A nanobody against a SiaC family protein

The starting design was a 121-residue nanobody set against a largely helical face of a SiaC family regulatory phosphoprotein domain-containing protein from Bacteroidota.

The target sequence, possibly one domain of that protein: MEVLKLKGTNVSPEVKFDHIAMTFDISGYSRPENVRDFYLPILKWLEQFVVELSTNRPSISKPIAFNFRLIYFNSSSAKFIFDMITHINAIHAIKFPVMVNWYYDEDDEELKEAGEELSEMADFSFSYYEVKKAK

The starting nanobody: DVQLVESGGGLVQAGGSLRLSCAASGFTFSTNFVYWGRQAPGKGREWVSDILRLLGLTYYASSVKGRFTISRDNAKNTLYLQMNNLKPEDTALYYCVKEPANPFDKEGNVWGQGTQVTVSS

Computed backbone of the complex, before any changes:
């Protein structure tokens, strides 16, 4: 499998899922016109990653951390983000330590609450990080 | 060596049902991504439905959601599309597509020959 690298736009997140460096970041705005075309390949990449972990059983010294640095996402994106969390939970189910780091701007209670709601479907805890506004 | 063979198409009246099959050889559905597409006369190819291989999550084009159901049988290495409440607009050549391991590499897709579905009004 190859490293997943998607350049961000004003309507779609930047995605950098590097299974070699073990760094996993999604950031920016999510309101793509064709949400299926954007997210299905990402979900398929995550499924292949789960299969690779299950097959190769590499030694992992640190939790596999997924960083969600989303500024905004619409309801159609939310369905796919939920499905992404389901796939990350599959890593936990095959006995690899995994975590989600959920970033939210200091005044964005709705974004923090969205992360908390998503965490209810996971068998692992999210960590929440408040981002201070730049002046 | 990799083959996809669709079957189950035919002529059906509006409101009717058909069940399509896509039999695979040279690979397994448990380790590969395969989806349903269609091509209406004089139109481009349209994605119809996908099923994820690990968790089995299903996705549908808005034009077929609620009427079509994708499923698979890993033991028979076969993908299915149950089509209910068919409309004349569903008339198309239906085919399954095997995607490469890199889901962003559209050039590596392997296409079935397709099965014709014709819905009369």
């Amino acid at each position: 499998m190859e490293v997943l690298k998607l350049k961000g736009t004003n309507v779609s997140p930047e995605v950098k899922f590097d299974h070699i460096a073990m760094t996993f970041d999604i950031s920016g705005y999510s309101r793509p016109e064709n949400v299926r075309d954007f997210y299905l390949p990402i979900l398929k990449w995550l499924e292949q990653f789960v299969v690779e972990l299950s097959t190769n059983r590499p030694s992992i010294s640190k939790p596999i951390a997924f960083n969600f640095r989303l500024i905004y996402f619409n309801s159609s994106s939310a369905k796919f983000i939920f499905d992404m969390i389901t796939h990350i939970n599959a890593i936990h189910a095959i006995k690899f330590p995994v975590m989600v780091n959920w970033y939210y701007d200091e005044d964005d209670e709705e974004l923090k609450e969205a992360g908390e709601e998503l965490s209810e479907m996971a068998d692992f805890s999210f960590s929440y990080y408040e981002v201070k506004k730049a002046k | 060596d990799v083959q996809l063979v669709e079957s189950g198409g035919g002529l059906v009246q509006a409101g009717g049902s058909l069940r399509l099959s896509c039999a695979a050889s040279g690979f397994t559905f448990s380790t590969n991504f395969v989806y349903w597409g269609r091509q209406a006369p004089g139109k481009g190819r349209e994605w119809v439905s996908d099923i994820l291989r690990l968790l089995g999550l299903t996705y549908y084009a808005s034009s077929v959601k609620g009427r079509f159901t994708i499923s698979r049988d890993n033991a028979k290495n076969t993908l299915y599309l149950q089509m209910n409440n068919l409309k004349p607009e569903d008339t198309a050549l239906y085919y399954c597509v095997k995607e490469p391991a890199n889901p962003f590499d559209k050039e590596g897709n392997v296409w079935g020959q397709g099965t014709q579905v014709t819905v009369s009004s």

Every structure and every shift in binding was computed, not measured. Numbering runs sequentially along each chain, without an antibody scheme.

The nanobody gathered around the target's Lys44 and Glu47. Its Asp50 and Glu99 formed salt bridges with the lysine, the backbone of CDR2 residues 53 to 55 hydrogen-bonded to the glutamate, and its Phe33 and Leu52 lay against both. On one flank, the binder's Tyr59 met the target's Leu40, Phe80 and Asp83. From CDR3, Pro103 and Phe104 covered the target's Pro41, with Phe104 also reaching the target's Leu4 and Leu6.

Trial 1. L52G/R53G sent computed binding sharply down. The binder's Leu52 had rested against the target's Leu43, Lys44 and Glu47, while the Arg53 side chain hydrogen-bonded to the target's Gln48. The variant could not be placed reliably, perhaps because two glycines both removed these side chains and loosened CDR2.

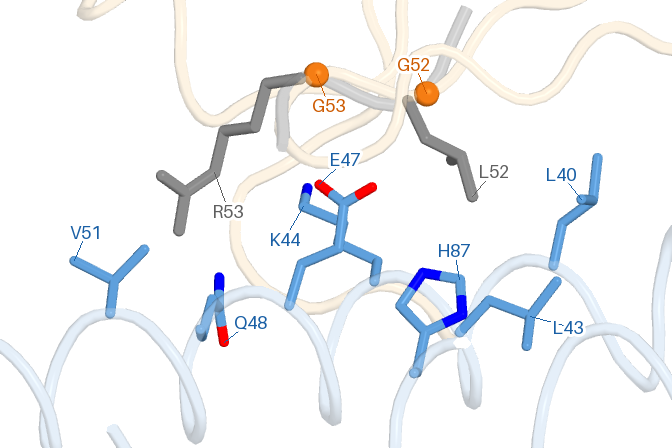
L52G/R53G, with old side chains in gray, the new residues in orange and target residues, including Leu43, Lys44, Glu47 and Gln48, in blue. Throughout, dashed lines are the polar contacts of just the one model drawn; only those that persist from model to model count as bonds in the text.

Trial 2. With T58K/A101P, computed binding went up, and this variant became the incumbent. Neither position touched the target consistently before or after, so the contacts did not explain the gain. Proline may have stiffened CDR3, but either mutation could have been responsible.

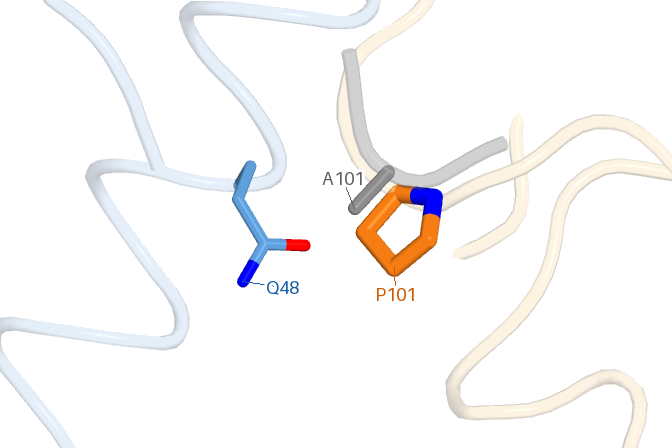
A101P near the target's Gln48.

Trial 3. L52N/P103M brought computed binding far down, leaving no dependable bound arrangement. Asparagine put a polar amide where leucine had supplied a nonpolar surface, and methionine replaced a rigid ring that had leaned on the target's Pro41 and Lys44. Either could have disturbed the fit.

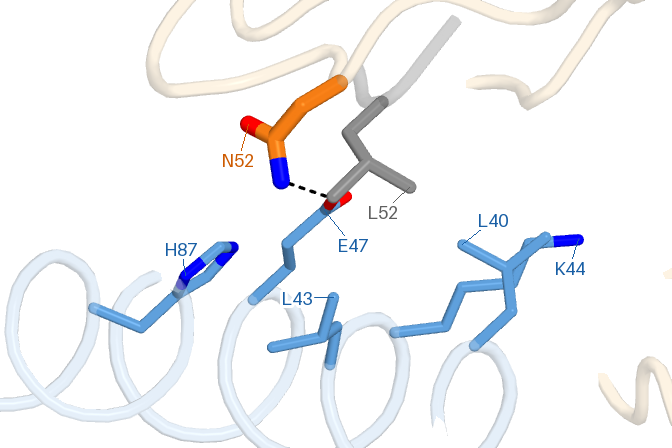
L52N beside the target's Leu43, Lys44 and Glu47.

Trial 4. Computed binding went down steeply with L52K/P101L. The binder's Pro101 had no lasting contact to lose, though it may have shaped its loop. Lysine at 52 probably brought a charge into a snug site beside the target's Lys44, but the complex was too uncertain to confirm that.

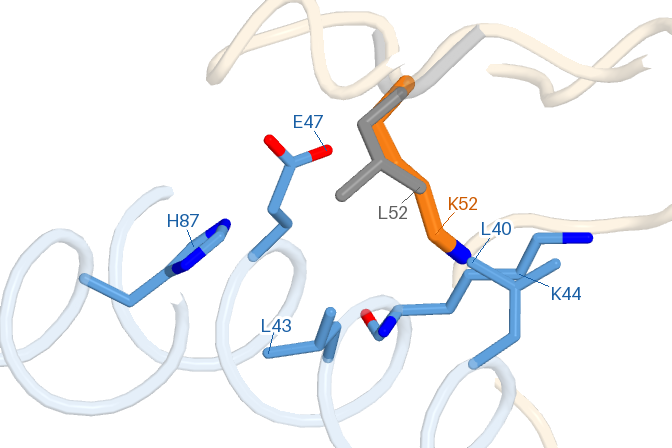
L52K overlaid on the incumbent's pose, with the target's Leu43, Lys44 and Glu47.

Trial 5. R53N/Y59A took computed binding a long way down, and the nanobody's placement became unclear. Its Tyr59 had laid a ring against the target's Leu40 and Phe80 and hydrogen-bonded to Asp83. Alanine could do neither, and the shorter Asn53 may also have fallen short of the target's Gln48.

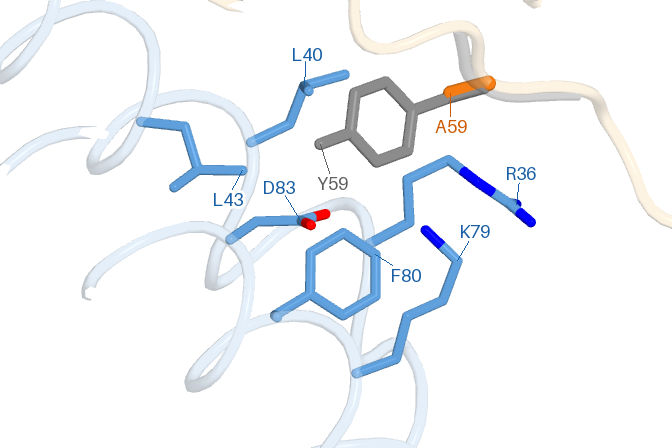
Y59A overlaid on the incumbent's pose, with the target's Leu40, Phe80 and Asp83.

Trial 6. After F33L/D50V, computed binding was down by a wide margin. The binder gave up an aromatic ring against the target's Lys44 and Glu47, along with one of the carboxylates paired with that lysine. No trustworthy pose emerged, plausibly because the lysine lost cover and a countercharge together.

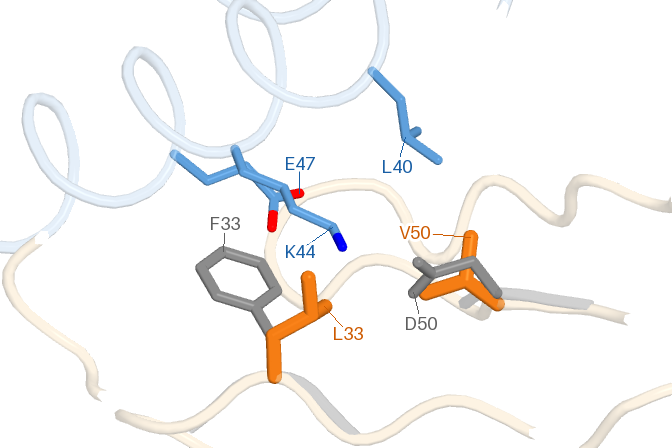
F33L/D50V overlaid on the incumbent's pose, with the target's Leu40, Lys44 and Glu47.

Trial 7. D50M/L55S drove computed binding sharply down and left the binding mode unresolved. Neutral methionine could not replace the salt bridge to the target's Lys44, and serine offered little of the surface that leucine had pressed against the target's Thr86 and His87. Both losses may have mattered.

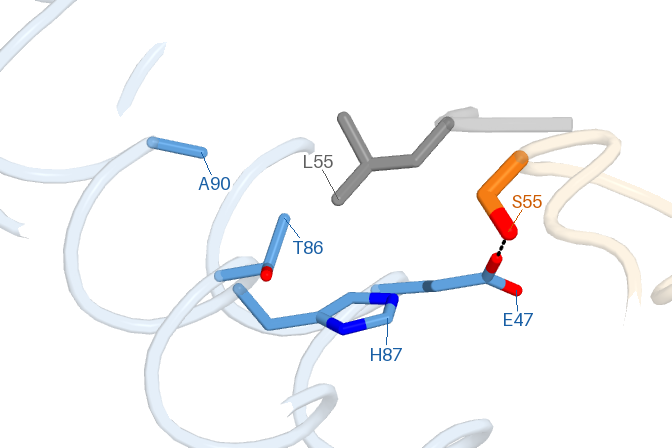
L55S with the target's Glu47, Thr86, His87 and Ala90.

Trial 8. F33W/V34M moved computed binding up, and both mutations were carried forward. Trp33 stayed against the target's Lys44 and hydrogen-bonded to Glu47, something an indole NH allows and a phenyl ring does not. The binder's Leu54 and Phe104 also reached the target's Val51 and Ile42, respectively. Met34 made no persistent contact, but could have helped from within the nanobody.

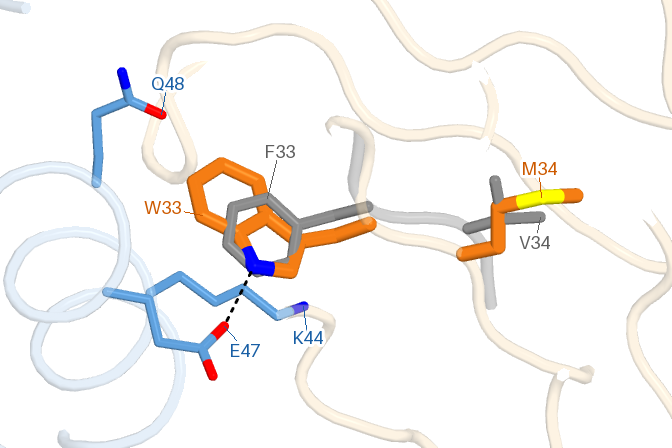
F33W/V34M with the target's Lys44, Glu47 and Gln48.

Trial 9. With L52H/R53L, computed binding went far down, and no convincing complex was found. Histidine's flat, polar ring may have fitted poorly where leucine had met the target's Leu43, Lys44 and Glu47. Meanwhile, the new side chain at 53 could not hydrogen-bond to the target's Gln48.

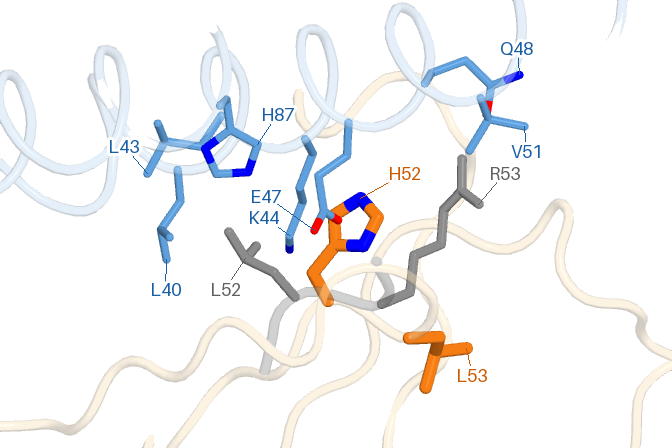
L52H/R53L overlaid on the incumbent's pose, with the target's Leu43, Lys44, Glu47 and Gln48.

Trial 10. R53G/E99D pulled computed binding steeply down. Aspartate kept the charge of the binder's Glu99 but was one carbon shorter, possibly too short for the target's Lys44. Glycine may also have slackened the backbone holding the target's Glu47. Without a reliable pose, neither idea could be checked.

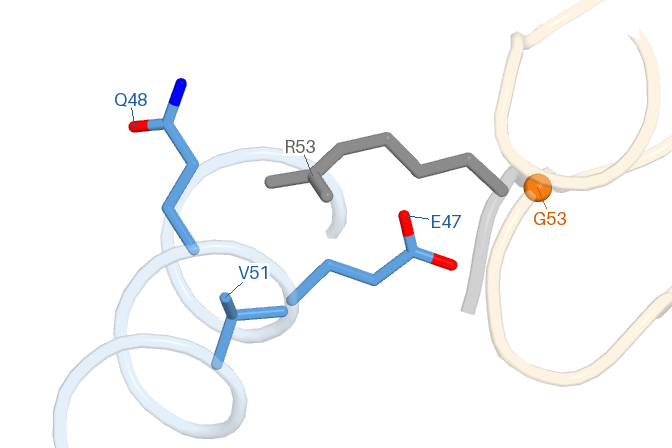
R53G near the target's Glu47, Gln48 and Val51.

Trial 11. Computed binding went down with R53Q/P103L. Gln53 kept the backbone bond to the target's Glu47 but lost the bond to Gln48, while Leu103 touched the same residues as proline had. Although the binder's Trp33 picked up Gln48, contacts with the target's Val51 and Ile42 disappeared, suggesting a looser fit.

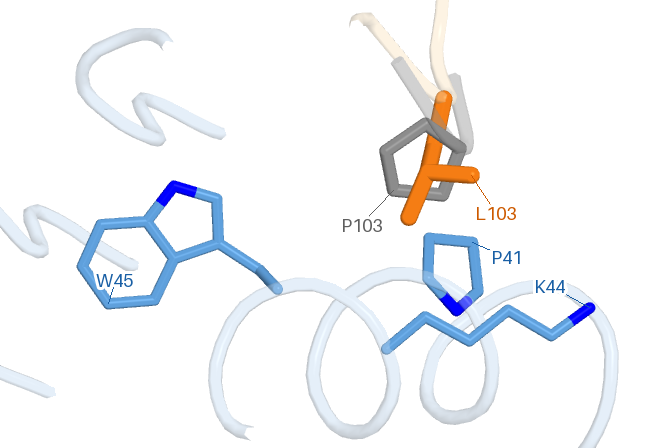
P103L with the target's Pro41, Lys44 and Trp45.

Trial 12. L55Y/L57R sent computed binding far down. Arg57 gained a salt bridge to the target's Asp83, and the binder's Asn102 a hydrogen bond to the target's Glu2. However, Tyr55 lay against the target's His87 and Ala90, giving up Thr86 and the backbone bond to Glu47. The bulkier residues may have displaced CDR2 at a cost the new bonds could not repay.

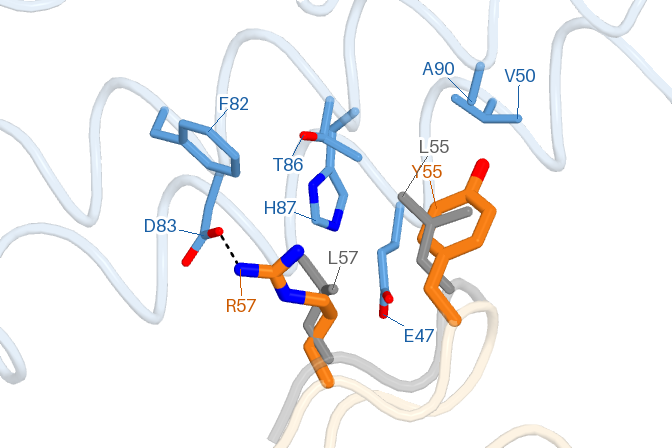
L55Y/L57R with the target's Glu47, Asp83, Thr86, His87 and Ala90.

Trial 13. W33F/R53M took computed binding up, giving a new incumbent. The restored Phe33 lost tryptophan's hydrogen bond but lay against the target's Lys44, Glu47 and Gln48. Met53 kept the backbone bond to Glu47 and settled along Glu47 and Gln48, and that glutamine now hydrogen-bonded to the backbone of the binder's Pro101. Covering the carbon stems of these polar target residues may have outweighed the lost side-chain bonds, though neither mutation was tested alone.

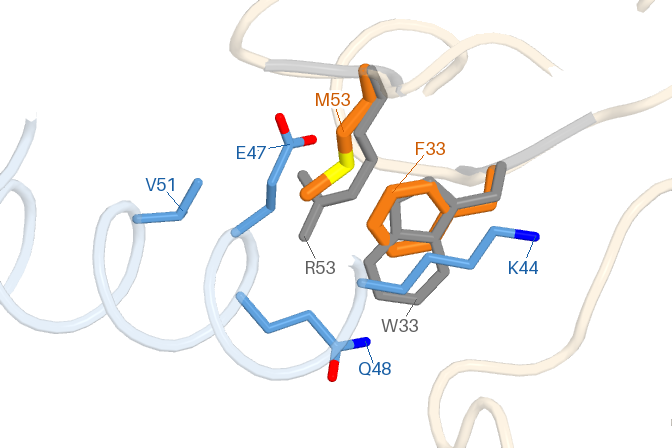
W33F/R53M with the target's Lys44, Glu47, Gln48 and Val51.

Trial 14. F33L/L52I brought computed binding sharply down, with no settled placement on the target. Both binder positions had bordered the target's Lys44 and Glu47, and both stayed hydrophobic. Shape therefore seemed to matter, whether the flat ring at 33, leucine's branching at 52, or both.

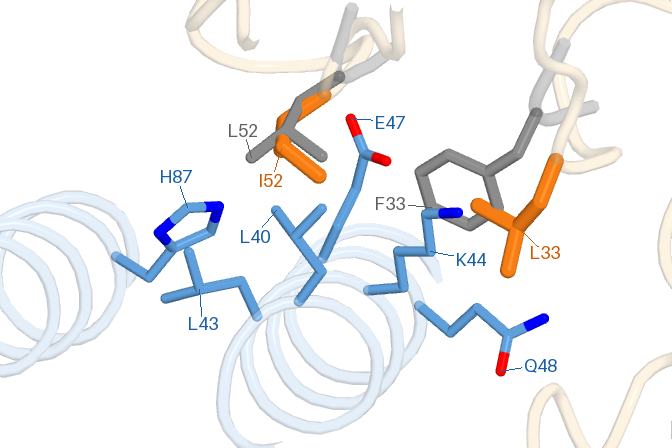
F33L/L52I with the target's Leu43, Lys44, Glu47 and Gln48.

Trial 15. Under F33D/P103W, computed binding went a long way down. Asp33 put a negative charge near the target's Glu47, a likely source of repulsion. The binder's Leu55 lost its backbone bond to that glutamate, and Met53 came away from the target's Gln48. Trp103 kept proline's contacts and added a hydrogen bond to the backbone of the target's Pro41, but its own effect could not be separated.

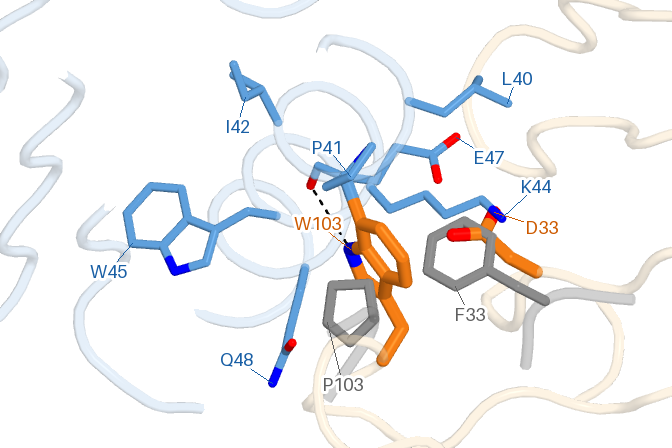
F33D/P103W with the target's Pro41, Lys44, Glu47 and Gln48.

Trial 16. L55V/P101T moved computed binding down. Both new residues kept their predecessors' partners, and the binder's Phe104 regained the target's Ile42. Yet the binder's Met53 no longer nestled against the target's Glu47 and Gln48, so the cost may have come indirectly, through a shift in the loops.

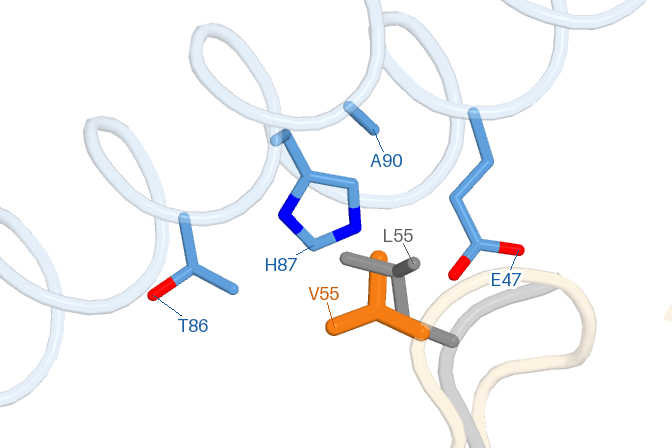
L55V with the target's Glu47, Thr86, His87 and Ala90.

The best design came from trial 13 and carried V34M/R53M/T58K/A101P. Its computed binding was far above that of the start, and its interface was predicted with confidence.

Its sequence: DVQLVESGGGLVQAGGSLRLSCAASGFTFSTNFMYWGRQAPGKGREWVSDILMLLGLKYYASSVKGRFTISRDNAKNTLYLQMNNLKPEDTALYYCVKEPPNPFDKEGNVWGQGTQVTVSS

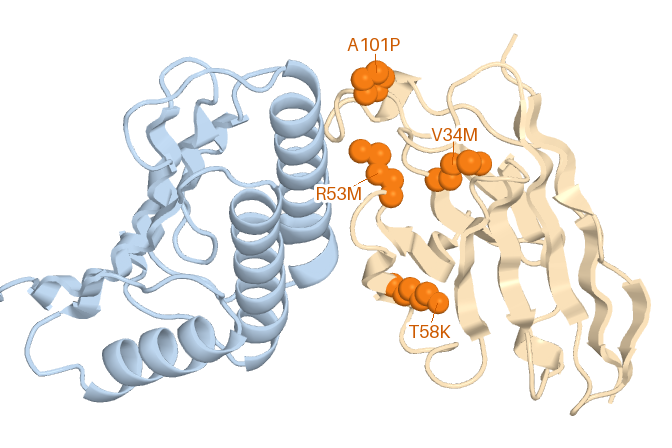
The whole final complex, with the target in pale blue, the binder in pale orange and side chains that differ from the start as orange spheres.

For this target, the predictions favored a binder that enclosed Lys44 and Glu47. That meant the binder's Asp50 and Glu99 pairing with the lysine, its backbone at 53 to 55 holding the glutamate, an aromatic ring at 33, and leucines at 52 and 55. Methionine suited position 53 alongside Phe33. On the flanks, the favored design kept Tyr59 for packing and hydrogen bonding, Pro103 and Phe104 over the target's nonpolar patch around Pro41, and Pro101 near the target's Gln48.

Since mutations came in pairs, the cautions remain inferences. The predictions disfavored every variant that replaced the binder's Leu52, even with isoleucine, as well as those that removed or shortened an acid facing the target's Lys44, put leucine or aspartate at binder position 33, or replaced its Leu55 or Pro103. They favored preserving the close central fit over adding polar bonds at the edges.